Q: What surface does this nanobody cover on its target, a response regulator from Chelativorans?

The target sequence is: MNQVLVVADSPILRIVVARTLERIYLKPIPVRPDVAVTTLASRRPSTVIFDAATDDEFLDPLLAELSRLRRGSQEVLPRVLMIEEPDQEDLKPGFAGLVDARIAKPITPDTLQPVIERLIGR

The starting nanobody is: QVQLVESGGGLVQAEGSLRLSCLVSGDVFDLGVLGWYRQAPGKQREFVARIGVFGSTKYADSVRGRFTISKDNSKKTLYLQMGSLQPEDTAVYYCRLVAFGIYWGQGTQVTVSS

Predicted structure:
């Protein structure tokens, strides 16, 4: 299972992440936030990368579903990478422990790739 | 199927109070961000309040301190307690849920007389 859900409102961010994933032979599923939860449920990716700047209205349901999926798994899957602003506040307490890795903006394929490789155990 | 049904609207005098309810059918209530929007005649639909999955709330500046959003997960019901109502609060109030999609109720009329 090499699918990676990429959730961001910024088209540029979706592109940078997708290109990085393709470099390392992963399959990006870039989506806008409003379809993220539906895509998570239908595609069942092994990894989710999301932009923490996503509006709470779309982010909360995504994080709640991720939390539910991880509780039901012997392996802690999907793996979760958060892309954040500098000085990003922590996620709400109900989502503590959900994020496996974090990377601050600005990102490039070169700065993002080693973070993804460590997250997925390469 | 997901349905949202608002109730509790009506006619009230200025400075009065109303409590709106929104009953949600379907198994999405616990995963959803729930909110209230309103639309006065001739105006665009505007945000009023929303409540997150774990209970965090957000309000429009125009209603903060006067309105309180809440929910009851066991009854699958969203509430809006409206106090200190003014004529400019007159609108159709809509329930909104964001989960595995974006869902709207059909609205309930609130009319505040002076």
């Amino acid at each position: 299972m090499n699918q990676v859900l990429v959730v961001a409102d910024s088209p540029i961010l979706r592109i940078v992440v997708a290109r990085t994933l393709e470099r390392i032979y992963l399959k990006p599923i870039p989506v806008r936030p409003d379809v993220a939860v539906t895509t998570l449920a239908s595609r069942r990716p092994s990894t989710v990368i999301f932009d923490a700047a996503t509006d709470d209205e779309f982010l909360d349901p995504l994080l709640a579903e991720l939390s539910r999926l991880r509780r039901g798994s012997q392996e802690v899957l999907p793996r979760v990478l958060m892309i954040e602003e500098p000085d990003q506040e922590d996620l709400k307490p109900g989502f503590a422990g959900l994020v496996d890795a974090r990377i601050a903006k600005p990102i490039t394929p070169d700065t993002l790739q080693p973070v993804i490789e460590r997250l997925i155990g390469r | 199927q997901v349905q949202l049904v608002e109730s509790g609207g009506g006619l009230v005098q200025a400075e009065g109070s109303l409590r709106l309810s929104c009953l949600v059918s379907g198994d999405v209530f616990d995963l959803g961000v729930l909110g209230w929007y309103r639309q006065a005649p001739g105006k665009q639909r505007e945000f009023v309040a929303r409540i997150g999955v774990f209970g965090s709330t957000k309000y429009a500046d125009s209603v903060r301190g006067r309105f309180t959003i809440s929910k009851d997960n066991s009854k699958k019901t969203l509430y809006l307690q409206m106090g200190s109502l003014q004529p400019e609060d007159t609108a159709v109030y809509y329930c909104r849920l964001v989960a595995f999609g974006i869902y709207w109720g059909q609205g309930t009329q609130v009319t505040v007389s002076s």

A: It covers a largely helical patch where acidic Asp55, Glu57, Asp60 and Glu65 lie among nonpolar Val37, Phe58, Pro61 and Ala64, plus a loop carrying Lys92 and Phe95. All structures and outcomes here are computed predictions, not measurements. Each step alters the parent, the best binder so far, and is compared with it.

Q: What do Gly52Lys and Phe100His do?

A: Gly52 grazes target Asp60, while Phe100 rests against target Val37, Ala41 and Glu65. The pair ranks far worse. No reliable pose emerges; lysine may crowd the interface, but either substitution could be responsible.

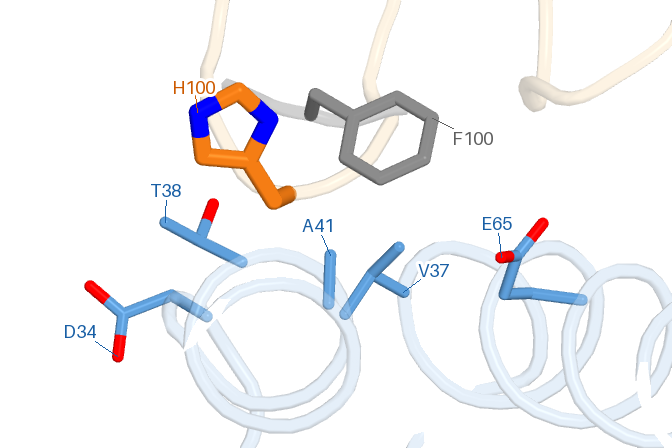
Phe100His is overlaid on the parent's pose near target Val37, Ala41 and Glu65, with the old side chain gray, the new orange and target residues blue. Each close-up shows one of several predicted models, with close polar atoms joined by dashes; the text follows the consensus of the predictions, so the two can differ.

Q: And Arg96Tyr?

A: Arg96, in CDR3, forms a salt bridge with target Glu57. Predicted binding is far weaker. The binder cannot be placed confidently, plausibly because tyrosine lacks the complementary charge.

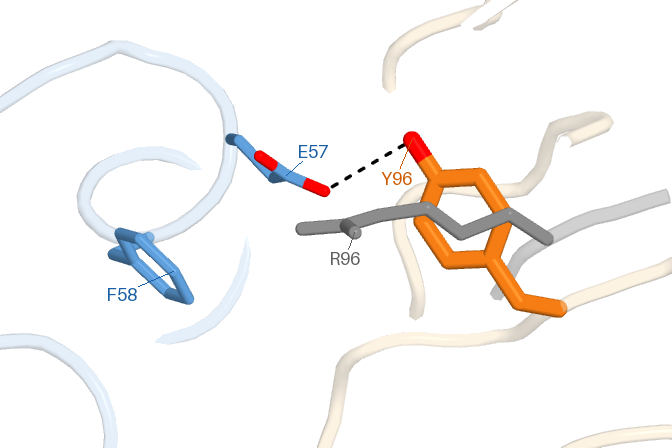
Arg96Tyr is shown with target Glu57 and Phe58.

Q: What about Val33Asn with Phe100Tyr?

A: Val33, in CDR1, contacts target Glu57, Asp60 and Pro61; Phe100 covers the patch around target Val37. This ranks far worse, with no dependable pose. Added polarity at either site might disturb packing.

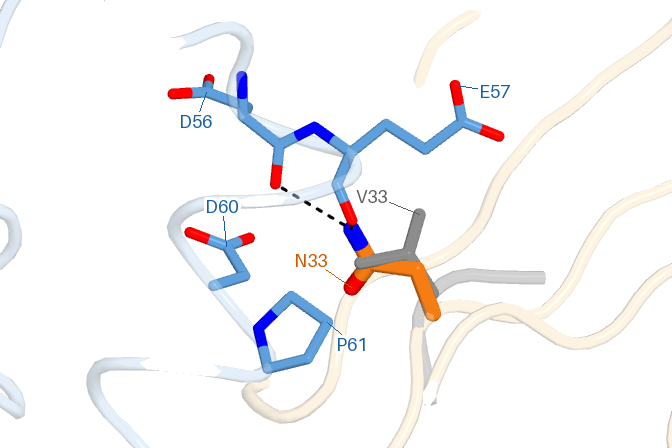
Val33Asn is shown with target Glu57, Asp60 and Pro61.

Q: How do Arg96Phe and Gly101Tyr fare?

A: Arg96 pairs with target Glu57, and Gly101 brushes target Thr38. The step is predicted to weaken binding greatly. The pose is uncertain; lost charge is again a suspect, though bulk at 101 may contribute.

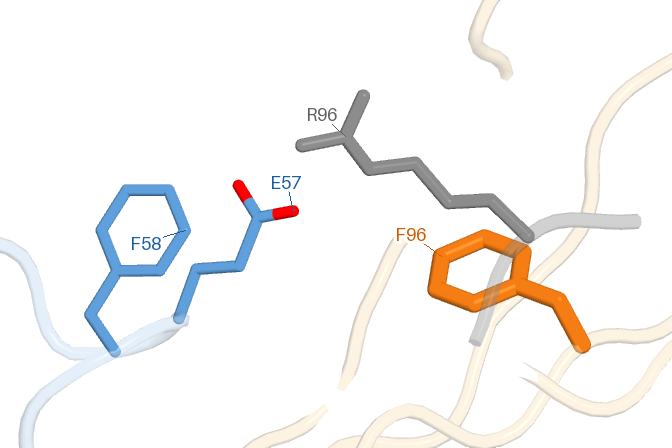
Arg96Phe appears beside target Glu57 and Phe58.

Q: And Phe100Arg?

A: Phe100, in CDR3, lies on target Val37, Ala41 and Glu65. Predicted binding is about unchanged, so the parent stays. Arginine touches target Val37, makes a backbone hydrogen bond with Thr38 and pairs with Glu65, but repulsion from target Arg68 may offset this.

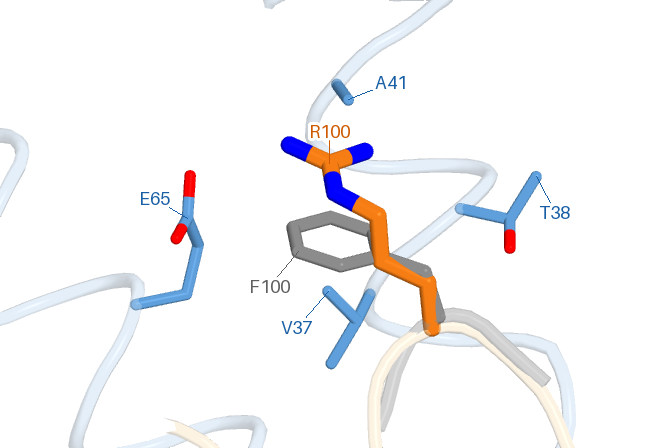
Phe100Arg is shown with target Val37, Thr38, Ala41 and Glu65.

Q: What does Arg96Gln do?

A: It replaces target Glu57's salt-bridge partner, and ranks far worse. No convincing pose remains, suggesting that polarity without charge is insufficient here.

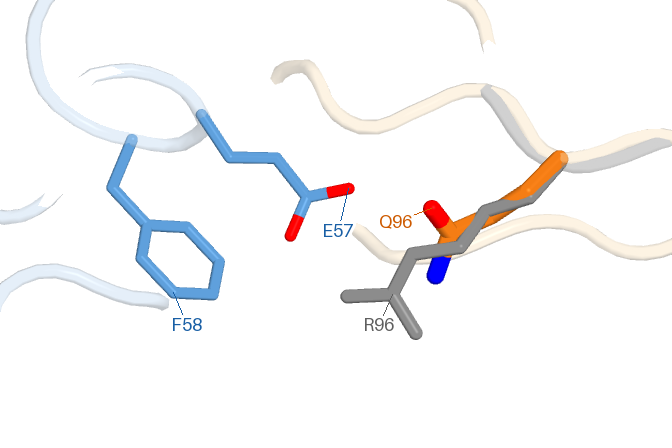
Arg96Gln is overlaid on the parent's pose near target Glu57 and Phe58.

Q: What about Phe54Thr with Val98Arg?

A: Phe54 rests on target Gly94 and Phe95, and Val98 on target Glu57 and Phe58. Predicted binding is much weaker, and the pose unresolved. Losing nonpolar packing at either position could explain it.

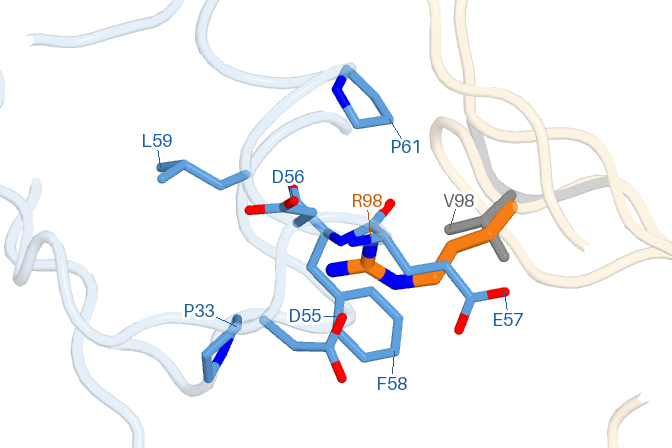
Val98Arg is overlaid on the parent's pose near target Glu57 and Phe58.

Q: And Phe54Gln alone?

A: This removes the CDR2 ring lying against target Gly94 and Phe95. It is predicted to diminish binding sharply, leaving no trustworthy pose. That target loop probably prefers a nonpolar partner.

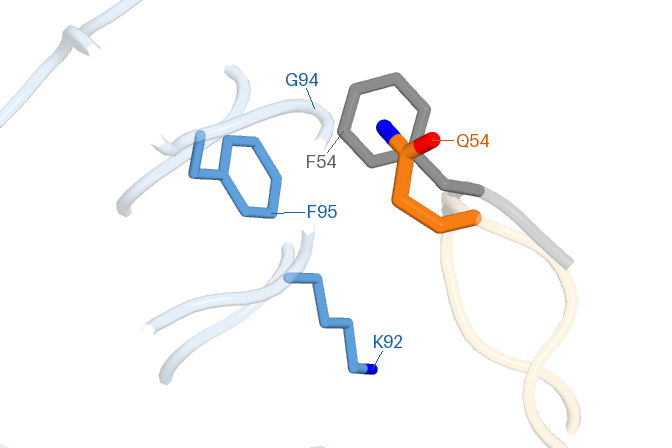
Phe54Gln is shown with target Lys92, Gly94 and Phe95.

Q: How do Ser56Asp and Phe100Ala fare?

A: Ser56, in CDR2, hydrogen-bonds to target Lys92; Phe100 contacts target Val37, Ala41 and Glu65. The pair ranks better and becomes the parent. Binder Asp56 forms a salt bridge with Lys92, despite lying near the target's own Asp56 and Asp60, and Ala100 makes a backbone hydrogen bond with target Thr38. The charge pairing may help, but neither substitution is isolated.

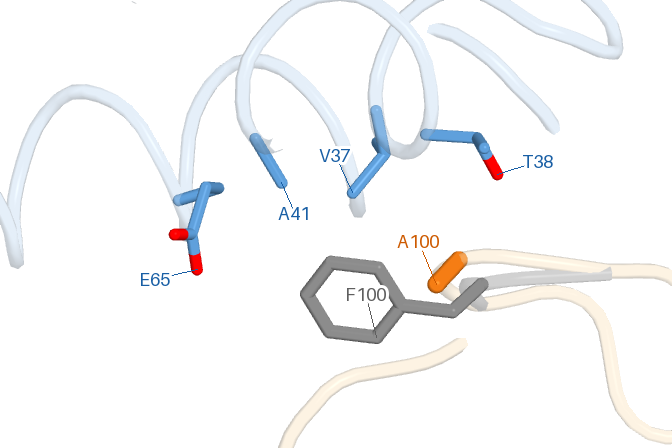
Phe100Ala appears beside target Val37, Thr38, Ala41 and Glu65.

Q: What about Arg50Leu with Phe54Asp?

A: Arg50, in CDR2, forms a salt bridge with target Asp55 and touches Glu57; Phe54 meets target Lys92, Gly94 and Phe95. The variant ranks far worse. It has no reliable pose, perhaps through losing both charge pairing and nonpolar contact.

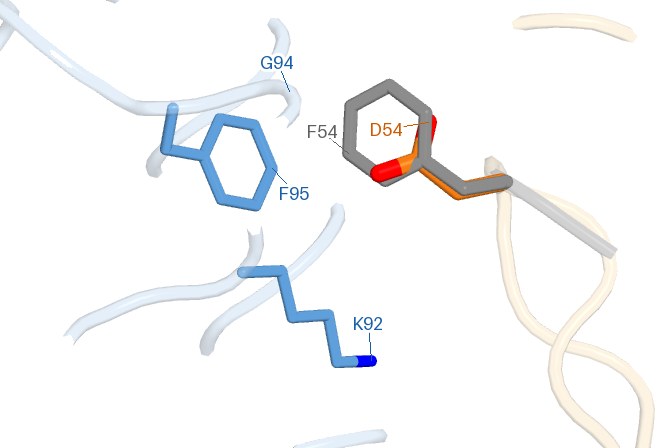
Phe54Asp is overlaid on the parent's pose near target Lys92, Gly94 and Phe95.

Q: And Arg50Asn with Val53His?

A: Arg50 engages target Asp55 and Glu57, while Val53 touches target Asp60. Predicted binding is weaker. His53 makes a backbone hydrogen bond with Asp60 and reaches target Ala64, but Asn50 holds no steady contact, and binder Val33 loses target Pro61. The missing salt bridge may outweigh the gains.

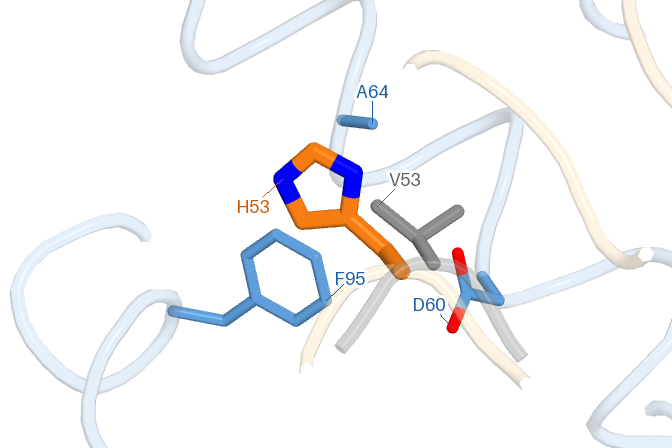
Val53His is shown with target Asp60, Ala64 and Phe95.

Q: What do Leu31Met and Arg96Lys do?

A: Leu31, in CDR1, only skims target Pro61 and Arg68 in this parent; Arg96 pairs with target Glu57. Together the substitutions are predicted to boost binding, and both carry forward. Met31 settles against target Ala64, Glu65 and Arg68, Lys96 keeps the salt bridge, and binder framework Tyr37 gains a hydrogen bond to Glu57. Fuller packing with the charge preserved is a likely explanation.

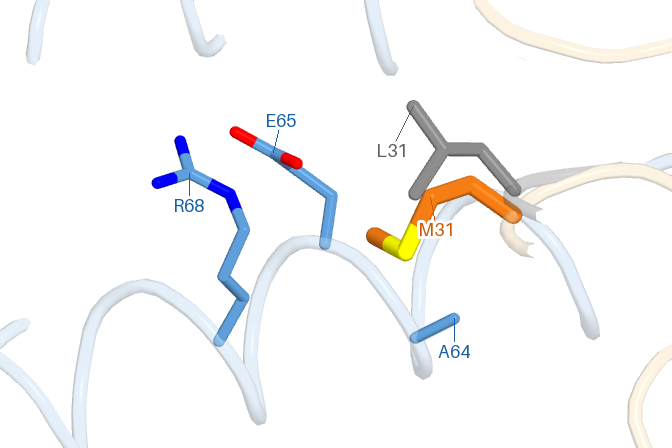
Leu31Met appears beside target Ala64, Glu65 and Arg68.

Q: And Phe54Pro?

A: Phe54 lies against target Lys92, Gly94 and Phe95. Proline is predicted to strengthen binding and joins the parent. It retains contact with Lys92 and Phe95, while binder Val53 gains packing against Phe95 and a backbone hydrogen bond with target Asp60. Binder Ala100 reaches target Val37, though Arg50 leaves target Glu57. The compact, rigid ring may shape CDR2 for a closer fit.

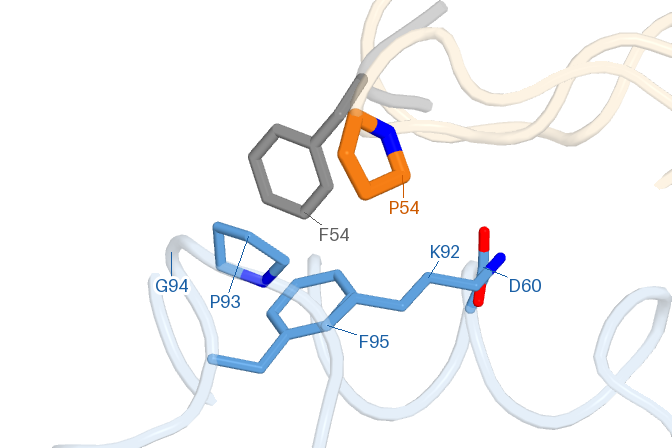
Phe54Pro is shown with target Asp60, Lys92 and Phe95.

Q: How do Val33His and Ala100Ile fare?

A: Val33 sits on target Glu57, Asp60 and Pro61, and Ala100 on target Val37. The pair ranks far worse. Those contacts persist, His33 hydrogen-bonds to target Asp56, and Ile100 adds target Thr38. However, binder Arg50 loses its salt bridge with target Asp55 and lies near positive target Lys92. Extra bulk may buy local contacts at a neighbor's expense.

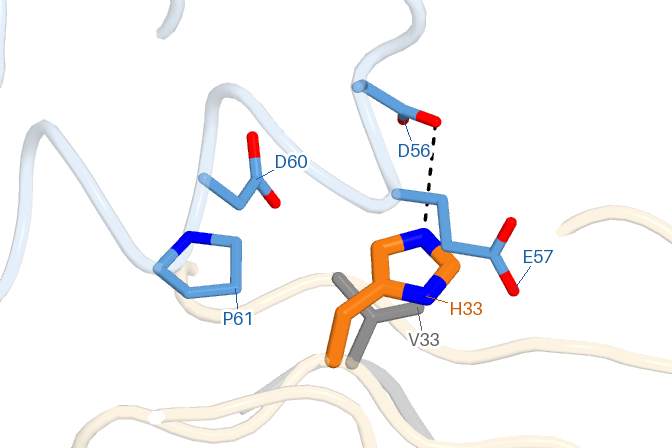
Val33His is shown with target Asp56, Glu57, Asp60 and Pro61.

Q: What about Val53Thr with Lys58Ile?

A: Val53 contacts target Asp60, Ala64 and Phe95; Lys58 forms a salt bridge with target Asp56. Predicted binding is weaker. Thr53 adds a hydrogen bond to Asp60 but loses Phe95, Ile58 has no steady partner, and binder Met31 loses its packing. Lost charge pairing, lost packing or both may be responsible.

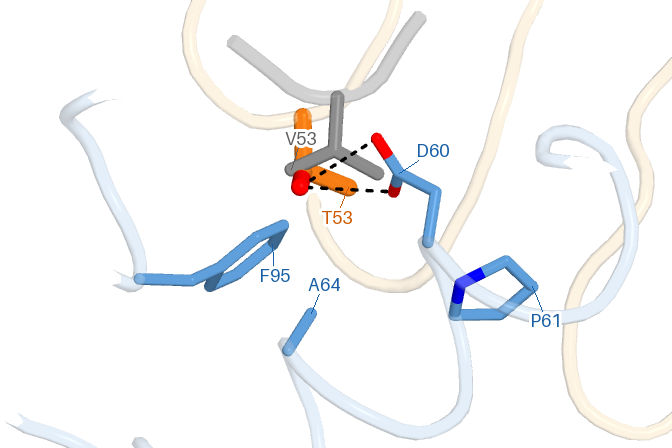
Val53Thr appears beside target Asp60, Ala64 and Phe95.

Q: And Pro54Gly with Ile102Thr?

A: Pro54 rests on target Lys92 and Phe95, while Ile102 grazes target Phe58. The step is predicted to diminish binding greatly. Thr102 still grazes Phe58, but Gly54 makes no lasting contact, and binder Val53 and Ala100 lose target Phe95 and Val37, respectively. Glycine may loosen CDR2, although its effect is not isolated.

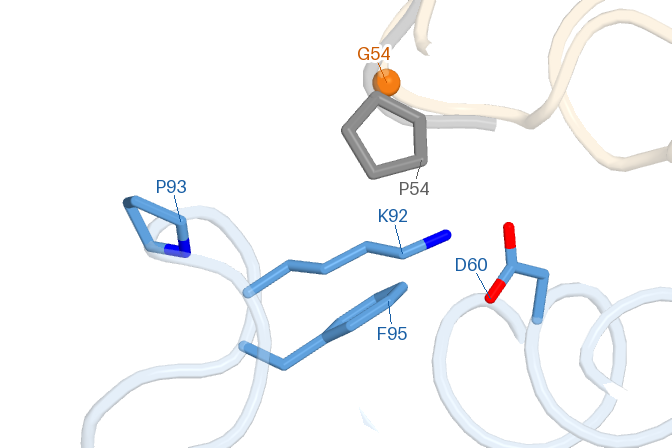
Pro54Gly is shown with target Lys92, Pro93 and Phe95.

Q: What do Arg50Pro and Val53Gly do?

A: Arg50 pairs with target Asp55; Val53 meets target Asp60, Ala64 and Phe95. This ranks far worse. No credible pose emerges, possibly because charge, packing and backbone flexibility all change together.

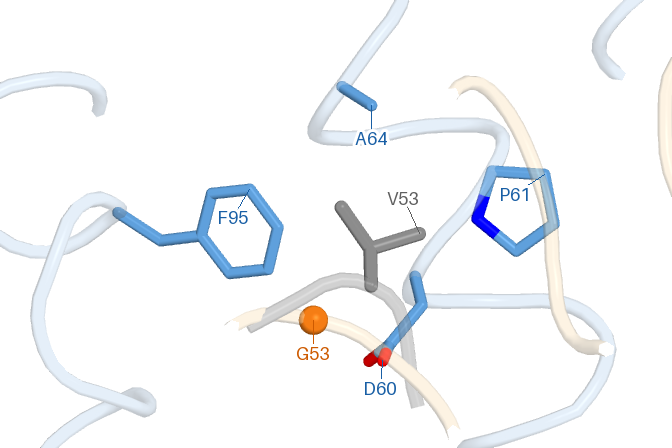
Val53Gly is overlaid on the parent's pose near target Asp60, Ala64 and Phe95.

Q: Which design ranks best overall?

A: The one carrying Leu31Met, Phe54Pro, Ser56Asp, Arg96Lys and Phe100Ala. It ranks far better than the start, with a confidently predicted interface.

Its sequence is: QVQLVESGGGLVQAEGSLRLSCLVSGDVFDMGVLGWYRQAPGKQREFVARIGVPGDTKYADSVRGRFTISKDNSKKTLYLQMGSLQPEDTAVYYCKLVAAGIYWGQGTQVTVSS

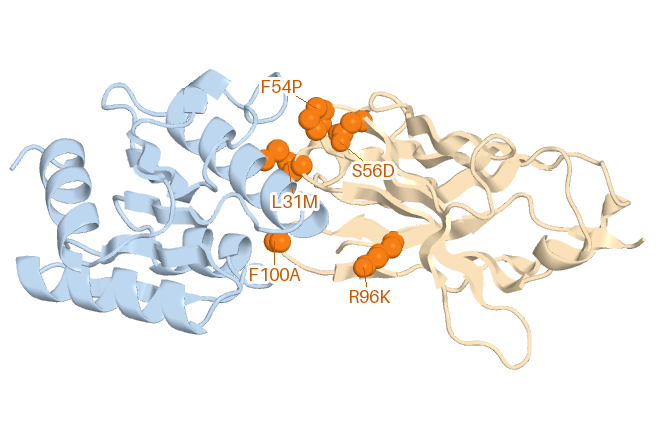
The final complex shows the target in pale blue and the binder in pale orange, with side chains that differ from the start as orange spheres.

Q: What does this target want from a binder?

A: The predictions favor positive side chains at binder positions 96, 50 and 58, facing target Glu57, Asp55 and Asp56. The evidence is clearest at 96, where arginine or lysine serves. Aspartate at binder 56 appears to suit target Lys92.

Around these charges they favor nonpolar packing: methionine at 31, valines at 33, 53 and 98, and a ring at 54 against target Phe95, preferably proline. Position 100 is more tolerant, accepting phenylalanine, arginine or alanine.

They disfavor neutral residues at 96 and polar ones at 54. Paired substitutions also caution against glycine at 53 or 54, and against added bulk that gains contacts while costing a salt bridge.